Client: The target is a ParA family protein from Gammaproteobacteria, a relative of the ATPases that help bacteria partition their DNA. The binder is a 63-residue minibinder.
Target sequence: MKTISIFNNKGGVGKTTLTYHFAHALANLGHRTLVIDLDPQCNLTILGMDEDLIHSIWEAEDAFVEDFDKARLTRNPQQYNDLLSTPRSIHFLLKPTEDGVGDIPSLPPPHELADGLGLIPGRLTMHMYEDKISKLWSEAFQGDPQAIRTITKIRSLAKAYATKHDYEFVIMDTSPSLGALNKVIISTTDGFS
Starting binder sequence: MSDDEKIAEVFQYLADTFNSPDLYRALRVYRRAVREGDDRKIQRAFNEYMEALHEVLEEEARR

Computed backbone of the complex, before any changes:
């Protein structure tokens, strides 16, 4: 499994198209690929998914992205398991780590963009963390424990999905910018332990 | 086939799709870096190809 991060200097539109073409080319050539949409603008999610499906996914998660354990505890186990049997946004998947609570018991299915091409959808509530996400890699480089836990969780999710679904490549579609981001990604890709 | 060689196949596919001299040139640099096995050169050549691809896609969008 190889993790690839894509960015550009001119904003999200060029990055979205770049990610779209690169991911589809990998899958078209028979290399099973997962894309994780980490961009708070959700351009890849919006480009790749039916609007009603996106809305349905986000509505089901509203309470969870506010307070994960509170939302989980207001549901019976069957309701919670049913939720985990459908595609979940990246924010939903990260929220237990963000809240410092117990992780989800199973890995929700990715959304299929095409044969051999999966997507972990973005979510607009990531805009609430836009400053945190854009600084995440810099804060981790400076040793911030919460940033390190978040990066570690993102990489462990990528590995778990790749193992379960036989993905050869995981592409992280992130917000632009900076050499510090690239350095952290390269280090965690080569030396993840 | 290594992951870097799989990426080279993708780069070839995209260069052919857009019939772009810049993508073919960037691909040649990438393949050389892969043959040499120099991880820093491979990463640099990867980034250069992706920048060339970004420029090609922006040109296509203006059509």
């Amino acid at each position: 499994m190889k993790t690839i991060s894509i960015f550009n200097n001119k904003g999200g539109v060029g990055k979205t198209t770049l990610t779209y073409h690169f991911a589809h080319a990998l899958a078209n050539l028979g290399h099973r690929t997962l894309v994780i949409d980490l961009d708070p603008q959700c351009n890849l999610t919006i480009l790749g998914m039916d609007e009603d499906l996106i809305h349905s996914i986000w509505e089901a998660e509203d309470a969870f992205v506010e307070d994960f354990d509170k939302a989980r505890l207001t549901r019976n186990p069957q309701q919670y398991n049913d939720l985990l049997s459908t595609p979940r946004s990246i924010h939903f998947l990260l929220k237990p780590t963000e809240d410092g609570v117990g992780d989800i018991p199973s890995l929700p299915p990715p959304h299929e963009l095409a044969d051999g091409l999966g997507l972990i959808p973005g979510r607009l509530t990531m805009h609430m963390y836009e400053d945190k996400i854009s600084k995440l890699w810099s804060e981790a480089f400076q040793g911030d424990p919460q940033a390190i836990r978040t990066i570690t969780k993102i990489r462990s999710l990528a590995k778990a999905y790749a193992t379960k679904h036989d993905y050869e490549f995981v592409i992280m579609d992130t917000s632009p910018s900076l050499g510090a981001l690239n350095k952290v990604i390269i280090s965690t890709t080569d030396g993840f332990s | 086939m290594s992951d870097d060689e799989k990426i080279a196949e993708v780069f070839q596919y995209l260069a052919d799709t857009f019939n772009s001299p810049d993508l073919y040139r960037a691909l040649r640099v990438y393949r050389r870096a892969v043959r040499e096995g120099d991880d820093r050169k491979i990463q640099r050549a990867f980034n250069e190809y992706m920048e060339a691809l970004h420029e090609v896609l922006e040109e296509e969008a203006r059509r």
How does the starting design sit?

Consultant: Each effect comes from comparing interface scores given by a structure prediction model, so the poses and outcomes here are computed, not measured. In the modelled pose, the binder's helices 1 and 3 lie across a greasy patch on the target, centred on Leu18, Phe22, Ala25 and Leu29. Binder Val10, Phe11, Leu14, Phe46, Met50, Leu53 and Leu57 cover it. At one edge, binder Asp4 pairs with target Lys2 and binder Lys6 with target Glu168.

Client: Take K6E + L57A first. Lys6 packs on target His31 and Phe169 and forms a salt bridge with target Glu168, while Leu57 packs on target Thr17, Leu18 and His21. What happens?

Consultant: This candidate scores far below the starting design, which remains the best design so far. The model no longer places either new side chain with confidence. Glu6 would put a negative charge near target Glu168, and Ala57 gives up bulk. Either could contribute, and the pair can't be separated.

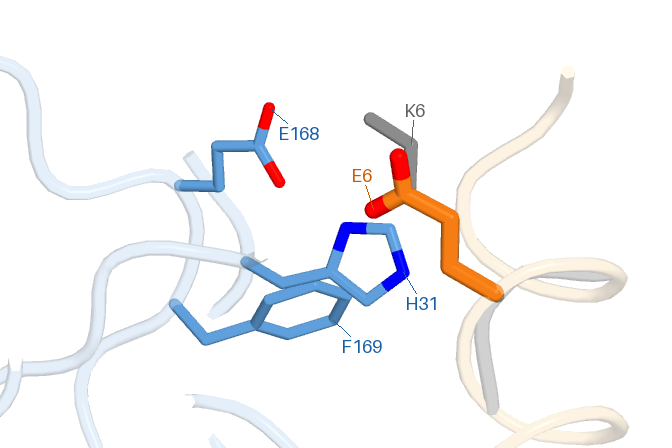
Close-up of K6E, old side chain gray, new one orange and target His31, Glu168 and Phe169 blue, with the variant laid onto the earlier design's pose. Dashes in these pictures mark polar contacts in a single prediction; the text goes by what most predictions agree on, which may be fewer bonds.

Client: Next is D4W + Y13R. Asp4 holds the salt bridge to target Lys2. Tyr13 packs on target Ala25 and Leu29 and hydrogen-bonds to target Asn28.

Consultant: Computed binding goes down, so neither mutation is kept. Trp4 packs on target Ile4 but loses the salt bridge, and neighbouring Asp3 loses its contacts too. Arg13 keeps only target Leu29. A likely reason is that a charged side chain suits that greasy spot less well than an aromatic one.

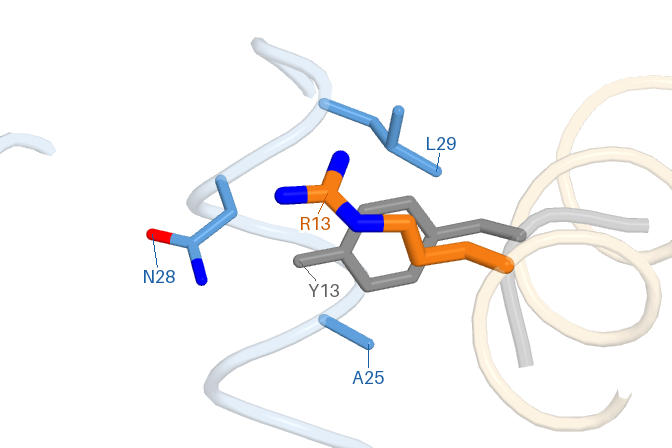
Close-up of Y13R, with target Ala25, Asn28 and Leu29 drawn.

Client: And D3Y + H54Q? Asp3 packs on target Lys2 and Phe169, and His54 on target Lys10 and Gly14.

Consultant: Predicted affinity rises, and both mutations carry forward into a new best design so far. Tyr3 now packs on target Met1, Lys2, Glu168 and Phe169 and hydrogen-bonds to the backbone of Met1. Gln54 packs on target Leu18, with hydrogen bonds to Asn8 and the backbone of Val13. The salt bridge from binder Asp4 to target Lys2 disappears, but the larger, polar-tipped Tyr3 may more than repay it.

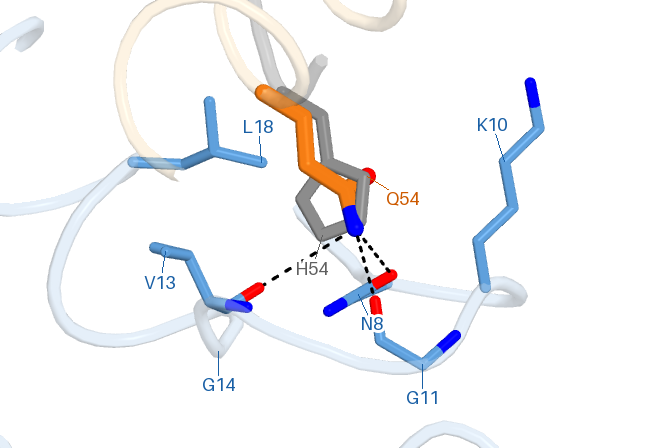
Close-up of H54Q, with target Asn8, Lys10, Gly11, Val13, Gly14 and Leu18 drawn.

Client: What if position 3 goes back, in Y3D + Q54N + E58I? Glu58 packs on target Val13, and the other two make the contacts you just described.

Consultant: The candidate scores below the best design so far, which stands. Asp3 returns to target Lys2 and Phe169 only, and binder Asp4 regains its salt bridge. Asn54 keeps target Leu18 but swaps its hydrogen bonds for one to the backbone of Gly11; Ile58 rests on target Gly12. The shorter side chains at 3 and 54 probably reach less of the target, though their shares are unknown.

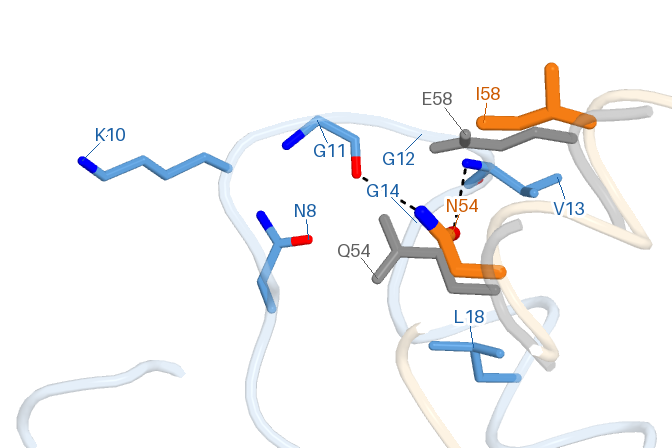
Close-up of Q54N and E58I, with target Asn8, Lys10, Gly11, Gly12, Val13, Gly14 and Leu18 drawn.

Client: Then Y3F + Y13E + L53W. Tyr3 has its hydrogen bond to target Met1, Tyr13 its contacts with target Ala25, Asn28 and Leu29, and Leu53 packs on target Leu18.

Consultant: Together they are predicted to be harmful, and none is adopted. Phe3 still finds plenty to pack on, including target Ile4 and Ile185, but can't make Tyr3's hydrogen bond. Trp53 gains target His21 and Phe22. Glu13 keeps only target Leu29, and its negative charge is a plausible culprit on such a greasy surface.

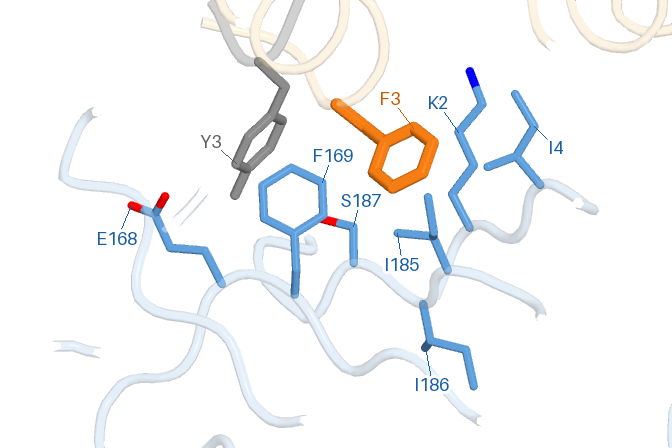
Close-up of Y3F, with target Lys2, Ile4, Glu168, Phe169, Ile185, Ile186 and Ser187 drawn.

Client: How about V10A + Q12E + F18Y? Val10 packs on target Phe22, Ala25, Leu26 and Leu29. Gln12 has no steady contact, and Phe18 only grazes target His21.

Consultant: Computed binding goes up, and all three mutations join the best design so far. Ala10 gives up target Leu29 but keeps the other three residues. Glu12 still touches nothing steadily. Tyr18 now hydrogen-bonds to target His21, which its added hydroxyl makes possible. That may help, but the three changes aren't separated.

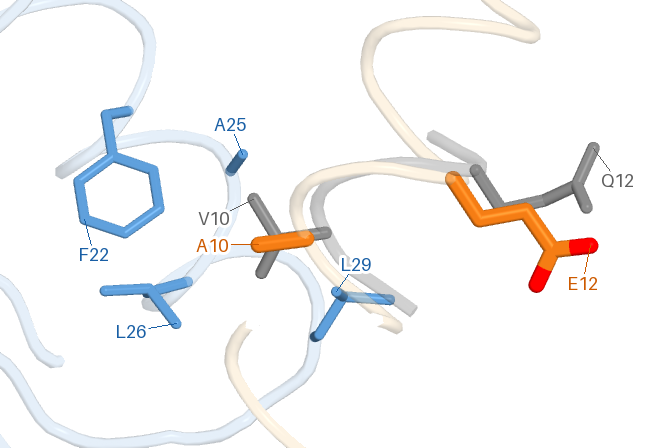
Close-up of V10A and Q12E, with target Phe22, Ala25, Leu26 and Leu29 drawn.

Client: Now Y3I + D4Y + L53V. Tyr3 and Leu53 sit as before, while Asp4 hardly meets target Lys2.

Consultant: Predicted affinity falls, so the best design so far is unchanged. Ile3 packs on target Phe169 and Ile186 but loses Met1, Lys2 and Glu168. Tyr4 packs on target Ile4, and Val53 holds on to target Leu18. Ile3 has no polar group to replace the lost hydrogen bond, which may be part of the cost.

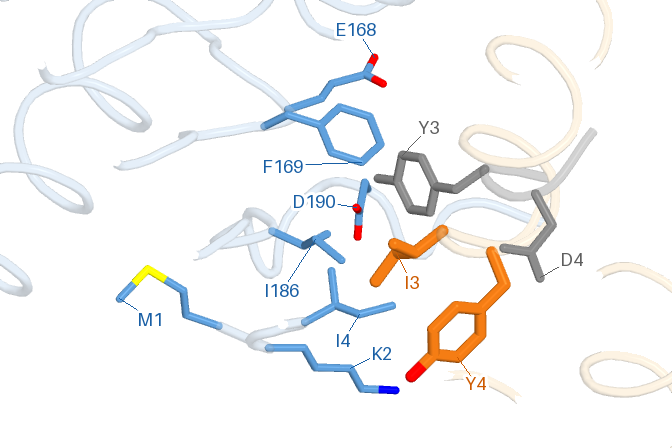
Close-up of Y3I and D4Y, with target Met1, Lys2, Ile4, Glu168, Phe169, Ile186 and Asp190 drawn.

Client: Could the core take new sizes, as in I7V + A10W + M50W? Ile7 packs on target Ile4, Phe22 and Phe169, Ala10 on Phe22, Ala25 and Leu26, and Met50 on Leu18 and Phe22.

Consultant: This one scores far below the best design so far and is dropped. None of the three new side chains is placed reliably. Two bulky tryptophans probably don't fit where the helices lie close to the target, though the blame can't be divided.

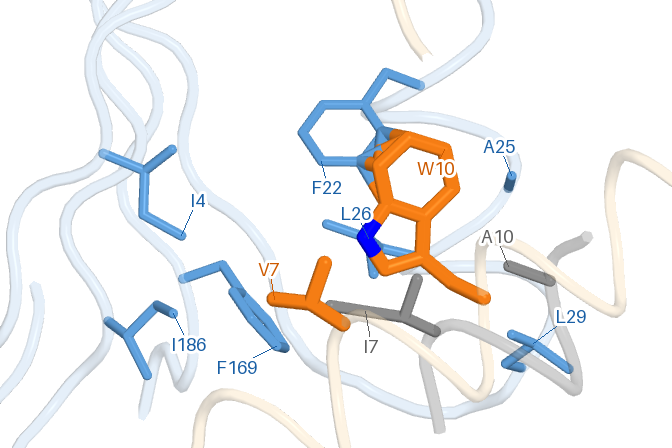
Close-up of A10W and I7V, with target Ile4, Phe22, Ala25, Leu26, Leu29, Phe169 and Ile186 drawn.

Client: And K6G + Y18N + M50N? That alters the salt bridge to target Glu168, the hydrogen bond to target His21 and the packing on target Leu18 and Phe22.

Consultant: A large drop in predicted affinity; nothing is kept. Gly6 and Asn50 only graze the target, and Asn18 has no steady contact. Gly6 has no side chain to carry a charge, and Asn50 puts a polar group where a greasy one sat. Each is a likely loss, in unknown proportion.

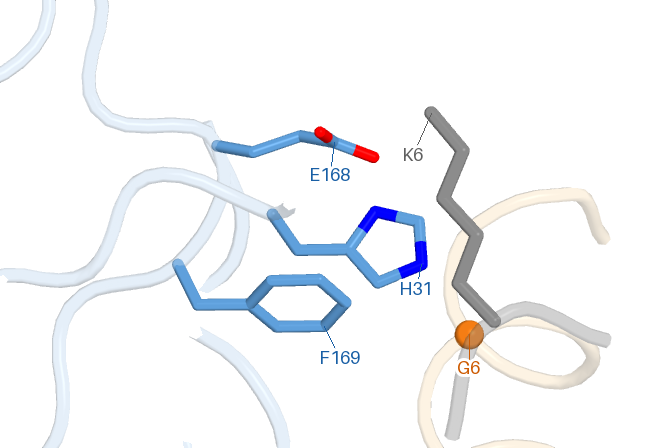
Close-up of K6G, with target His31, Glu168 and Phe169 drawn.

Client: Suppose position 6 stays large but loses its charge: K6L + F11I. Phe11 packs on target Phe22.

Consultant: Computed binding again goes down sharply, and the mutations are set aside. Leu6 still packs on target His31 and Phe169, but the salt bridge to Glu168 is gone. Ile11 only skims target Phe22. Losing the charge pair and an aromatic ring may both matter.

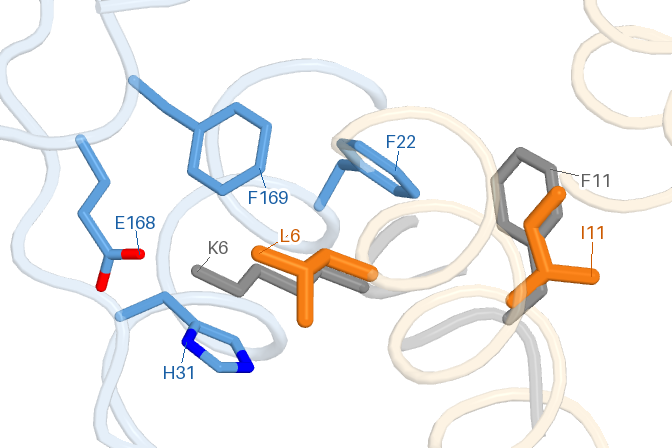
Close-up of K6L and F11I, with target Phe22, His31, Glu168 and Phe169 drawn.

Client: What about A10R + L57I? Ala10 lies against target Phe22, Ala25 and Leu26, and Leu57 against target Thr17, Leu18 and His21.

Consultant: Predicted to be very harmful, so the best design so far holds. Neither new side chain gets a trustworthy position. A long, charged arginine is an unlikely match for a small gap lined with greasy residues, but L57I isn't cleared of blame.

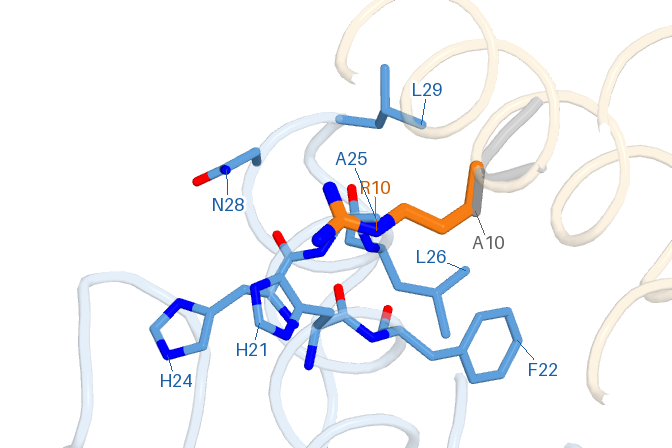
Close-up of A10R, laid onto the earlier design's pose, with target His21, Phe22, His24, Ala25, Leu26, Asn28 and Leu29 drawn.

Client: D22E + D39E + E58I looks more peripheral. Asp22 and Asp39 have no steady contact, and Glu58 just brushes target Gly12 and Val13.

Consultant: As a set it is predicted to be harmless: the score is about level, and the best design so far isn't replaced. Glu22 and Glu39 remain free of the target, and Ile58 packs on target Val13. The first two keep their charge, so little change there is unsurprising.

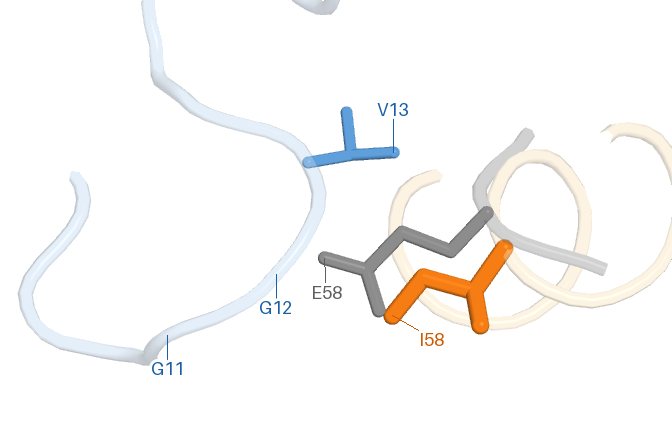
Close-up of E58I, with target Gly11, Gly12 and Val13 drawn.

Client: Try Y3D + E9Q + Y18F. Tyr3 covers target Met1, Lys2, Glu168 and Phe169, Glu9 hydrogen-bonds to target His31, and Tyr18 to target His21.

Consultant: The score barely moves, so the best design so far stays. Asp3 touches only target Lys2 and Phe169, and Phe18 loses its hydrogen bond. Gln9 keeps the one to target His31, as a polar side chain of similar size can. Why the smaller footprint at position 3 costs nothing here, the contacts don't explain.

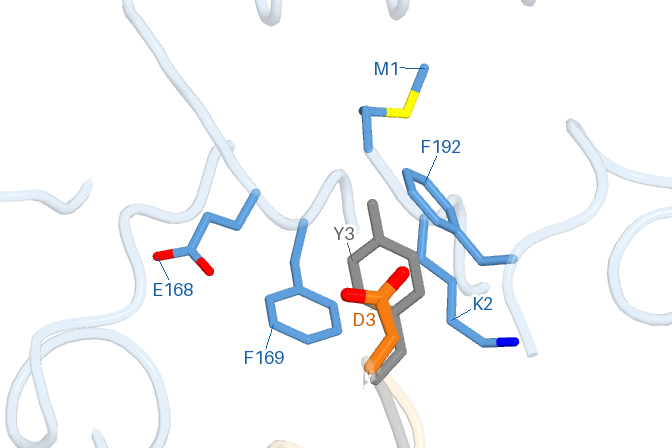
Close-up of Y3D, with target Met1, Lys2, Glu168, Phe169 and Phe192 drawn.

Client: L14S + L57Y? Leu14 packs on target His21 and Ala25, Leu57 on target Thr17, Leu18 and His21.

Consultant: It scores far below the best design so far and goes no further. Tyr57 meets the same three target residues, whereas Ser14 has no steady contact. A small polar side chain in place of a greasy one is the likelier problem, though this candidate alone can't prove it.

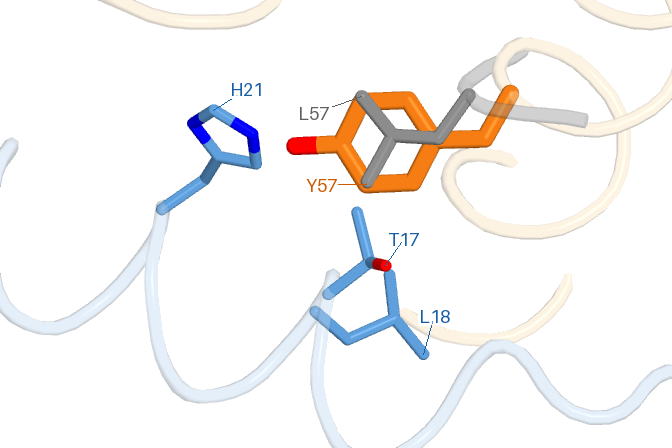
Close-up of L57Y, with target Thr17, Leu18 and His21 drawn.

Client: L57Y also appears in E9K + Y13F + L57Y. Here Glu9 has its hydrogen bond to target His31, and Tyr13 its packing and hydrogen bond to target Asn28.

Consultant: Predicted affinity falls, and none of these is adopted. Lys9 merely grazes target Leu29. Phe13 still packs on target Ala25 and Asn28, but without a hydroxyl it can't hydrogen-bond. Tyr57 again keeps its neighbours. The lost hydrogen bonds may explain the drop.

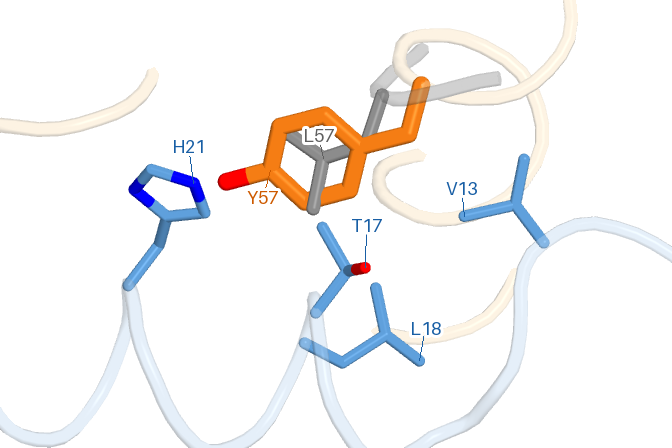
Close-up of L57Y, with target Val13, Thr17, Leu18 and His21 drawn.

Client: And F11M + Y13H + V34A? Phe11 packs on target Phe22, Tyr13 on target Ala25, Asn28 and Leu29, and Val34 on nothing steady.

Consultant: No real change in the score, so the best design so far remains. Met11 only skims target Phe22, and His13 keeps just target Ala25. Ala34 is still out of contact. Met11 is at least still greasy, which may soften the loss.

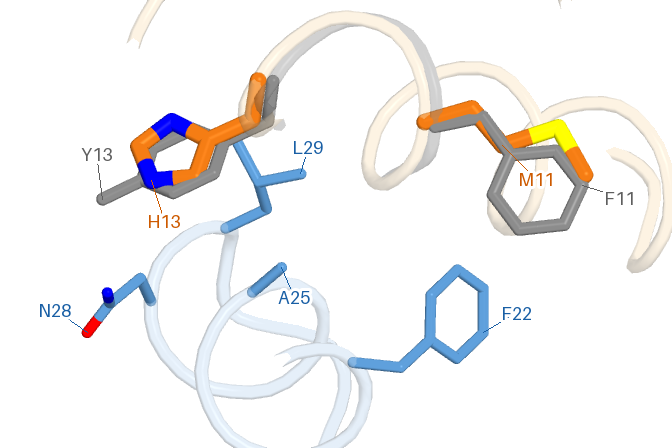
Close-up of Y13H and F11M, with target Phe22, Ala25, Asn28 and Leu29 drawn.

Client: Does E5D + E9Q + D39E do anything? Only Glu9 touches the target, through its hydrogen bond to His31.

Consultant: Computed binding stays about level, and the mutations aren't carried forward. Gln9 preserves the hydrogen bond, while Asp5 and Glu39 stay clear of the target. Both of those keep their negative charge, which fits the flat result.

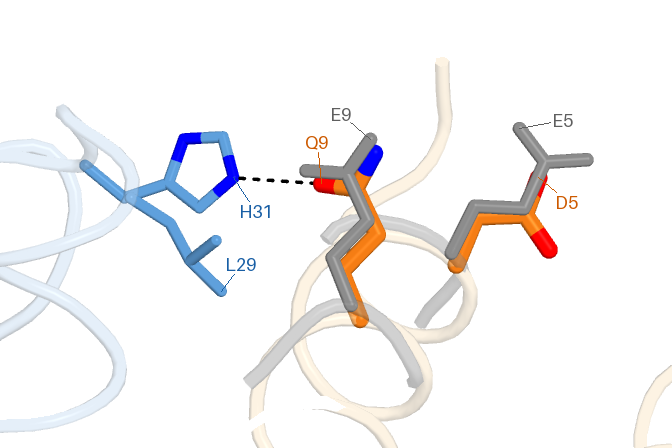
Close-up of E9Q and E5D, with target Leu29 and His31 drawn.

Client: Then I7M + E9M + F11E. Ile7 packs on target Ile4, Phe22 and Phe169, Glu9 bonds to His31, and Phe11 packs on Phe22.

Consultant: The score falls far below that of the best design so far, which is kept. The whole pose shifts: Met7 moves to target His21 and His24, Met9 and Glu11 lose steady contact, and binder Tyr3 loses target Met1. Placing a charge at position 11, against greasy Phe22, is a plausible cause, but not an isolated one.

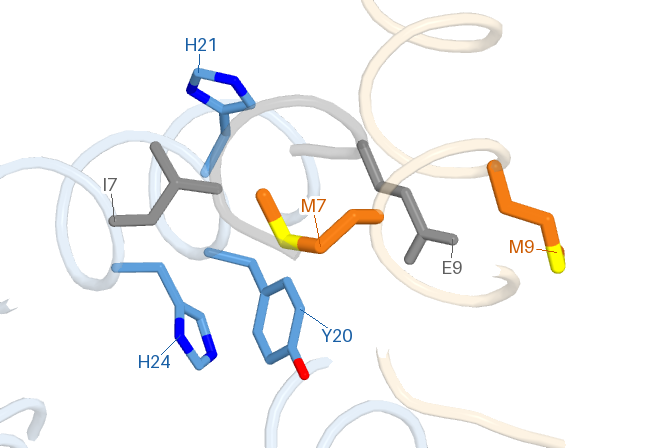
Close-up of I7M and E9M, with the old binder laid onto the new pose and target Tyr20, His21 and His24 drawn.

Client: So which design comes out on top?

Consultant: The one carrying D3Y + H54Q + V10A + Q12E + F18Y, which is predicted to bind far better than the starting design.
Final binder sequence: MSYDEKIAEAFEYLADTYNSPDLYRALRVYRRAVREGDDRKIQRAFNEYMEALQEVLEEEARR

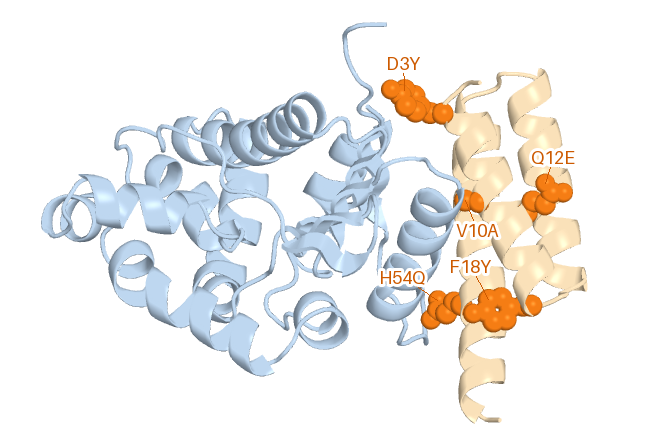
The whole final complex, target pale blue and binder pale orange, with the side chains that differ from the start as orange spheres.

Client: What does this target want from a binder?

Consultant: The predictions favor a greasy face on helices 1 and 3 with a few polar contacts around it. Binder Ile7, Leu14, Met50, Leu53 and Leu57 cover target Ile4, Leu18, Phe22 and Ala25, and every candidate altering one of them scores lower, though always alongside other changes. Phe46 belongs to that face too, but is untested. Position 11 should stay greasy: Met passes in one mixture, while Ile and Glu sit in very poor ones.

Position 10 wants something small; the candidates with Trp or Arg there fare very badly. Position 6 wants lysine facing target Glu168, since the candidates with Glu, Gly or Leu all drop sharply. At 13, Tyr suits target Ala25, Asn28 and Leu29, and His is tolerated in one mixture; a charge is best avoided.

Position 9 needs a partner for target His31, and Glu or Gln serves. Tyr3, Gln54 and Tyr18 arrive with the gains, but Asp3 and Phe18 together cost nothing in one candidate, so those preferences are softer. Positions 5, 22, 34 and 39, away from the target, look free to vary.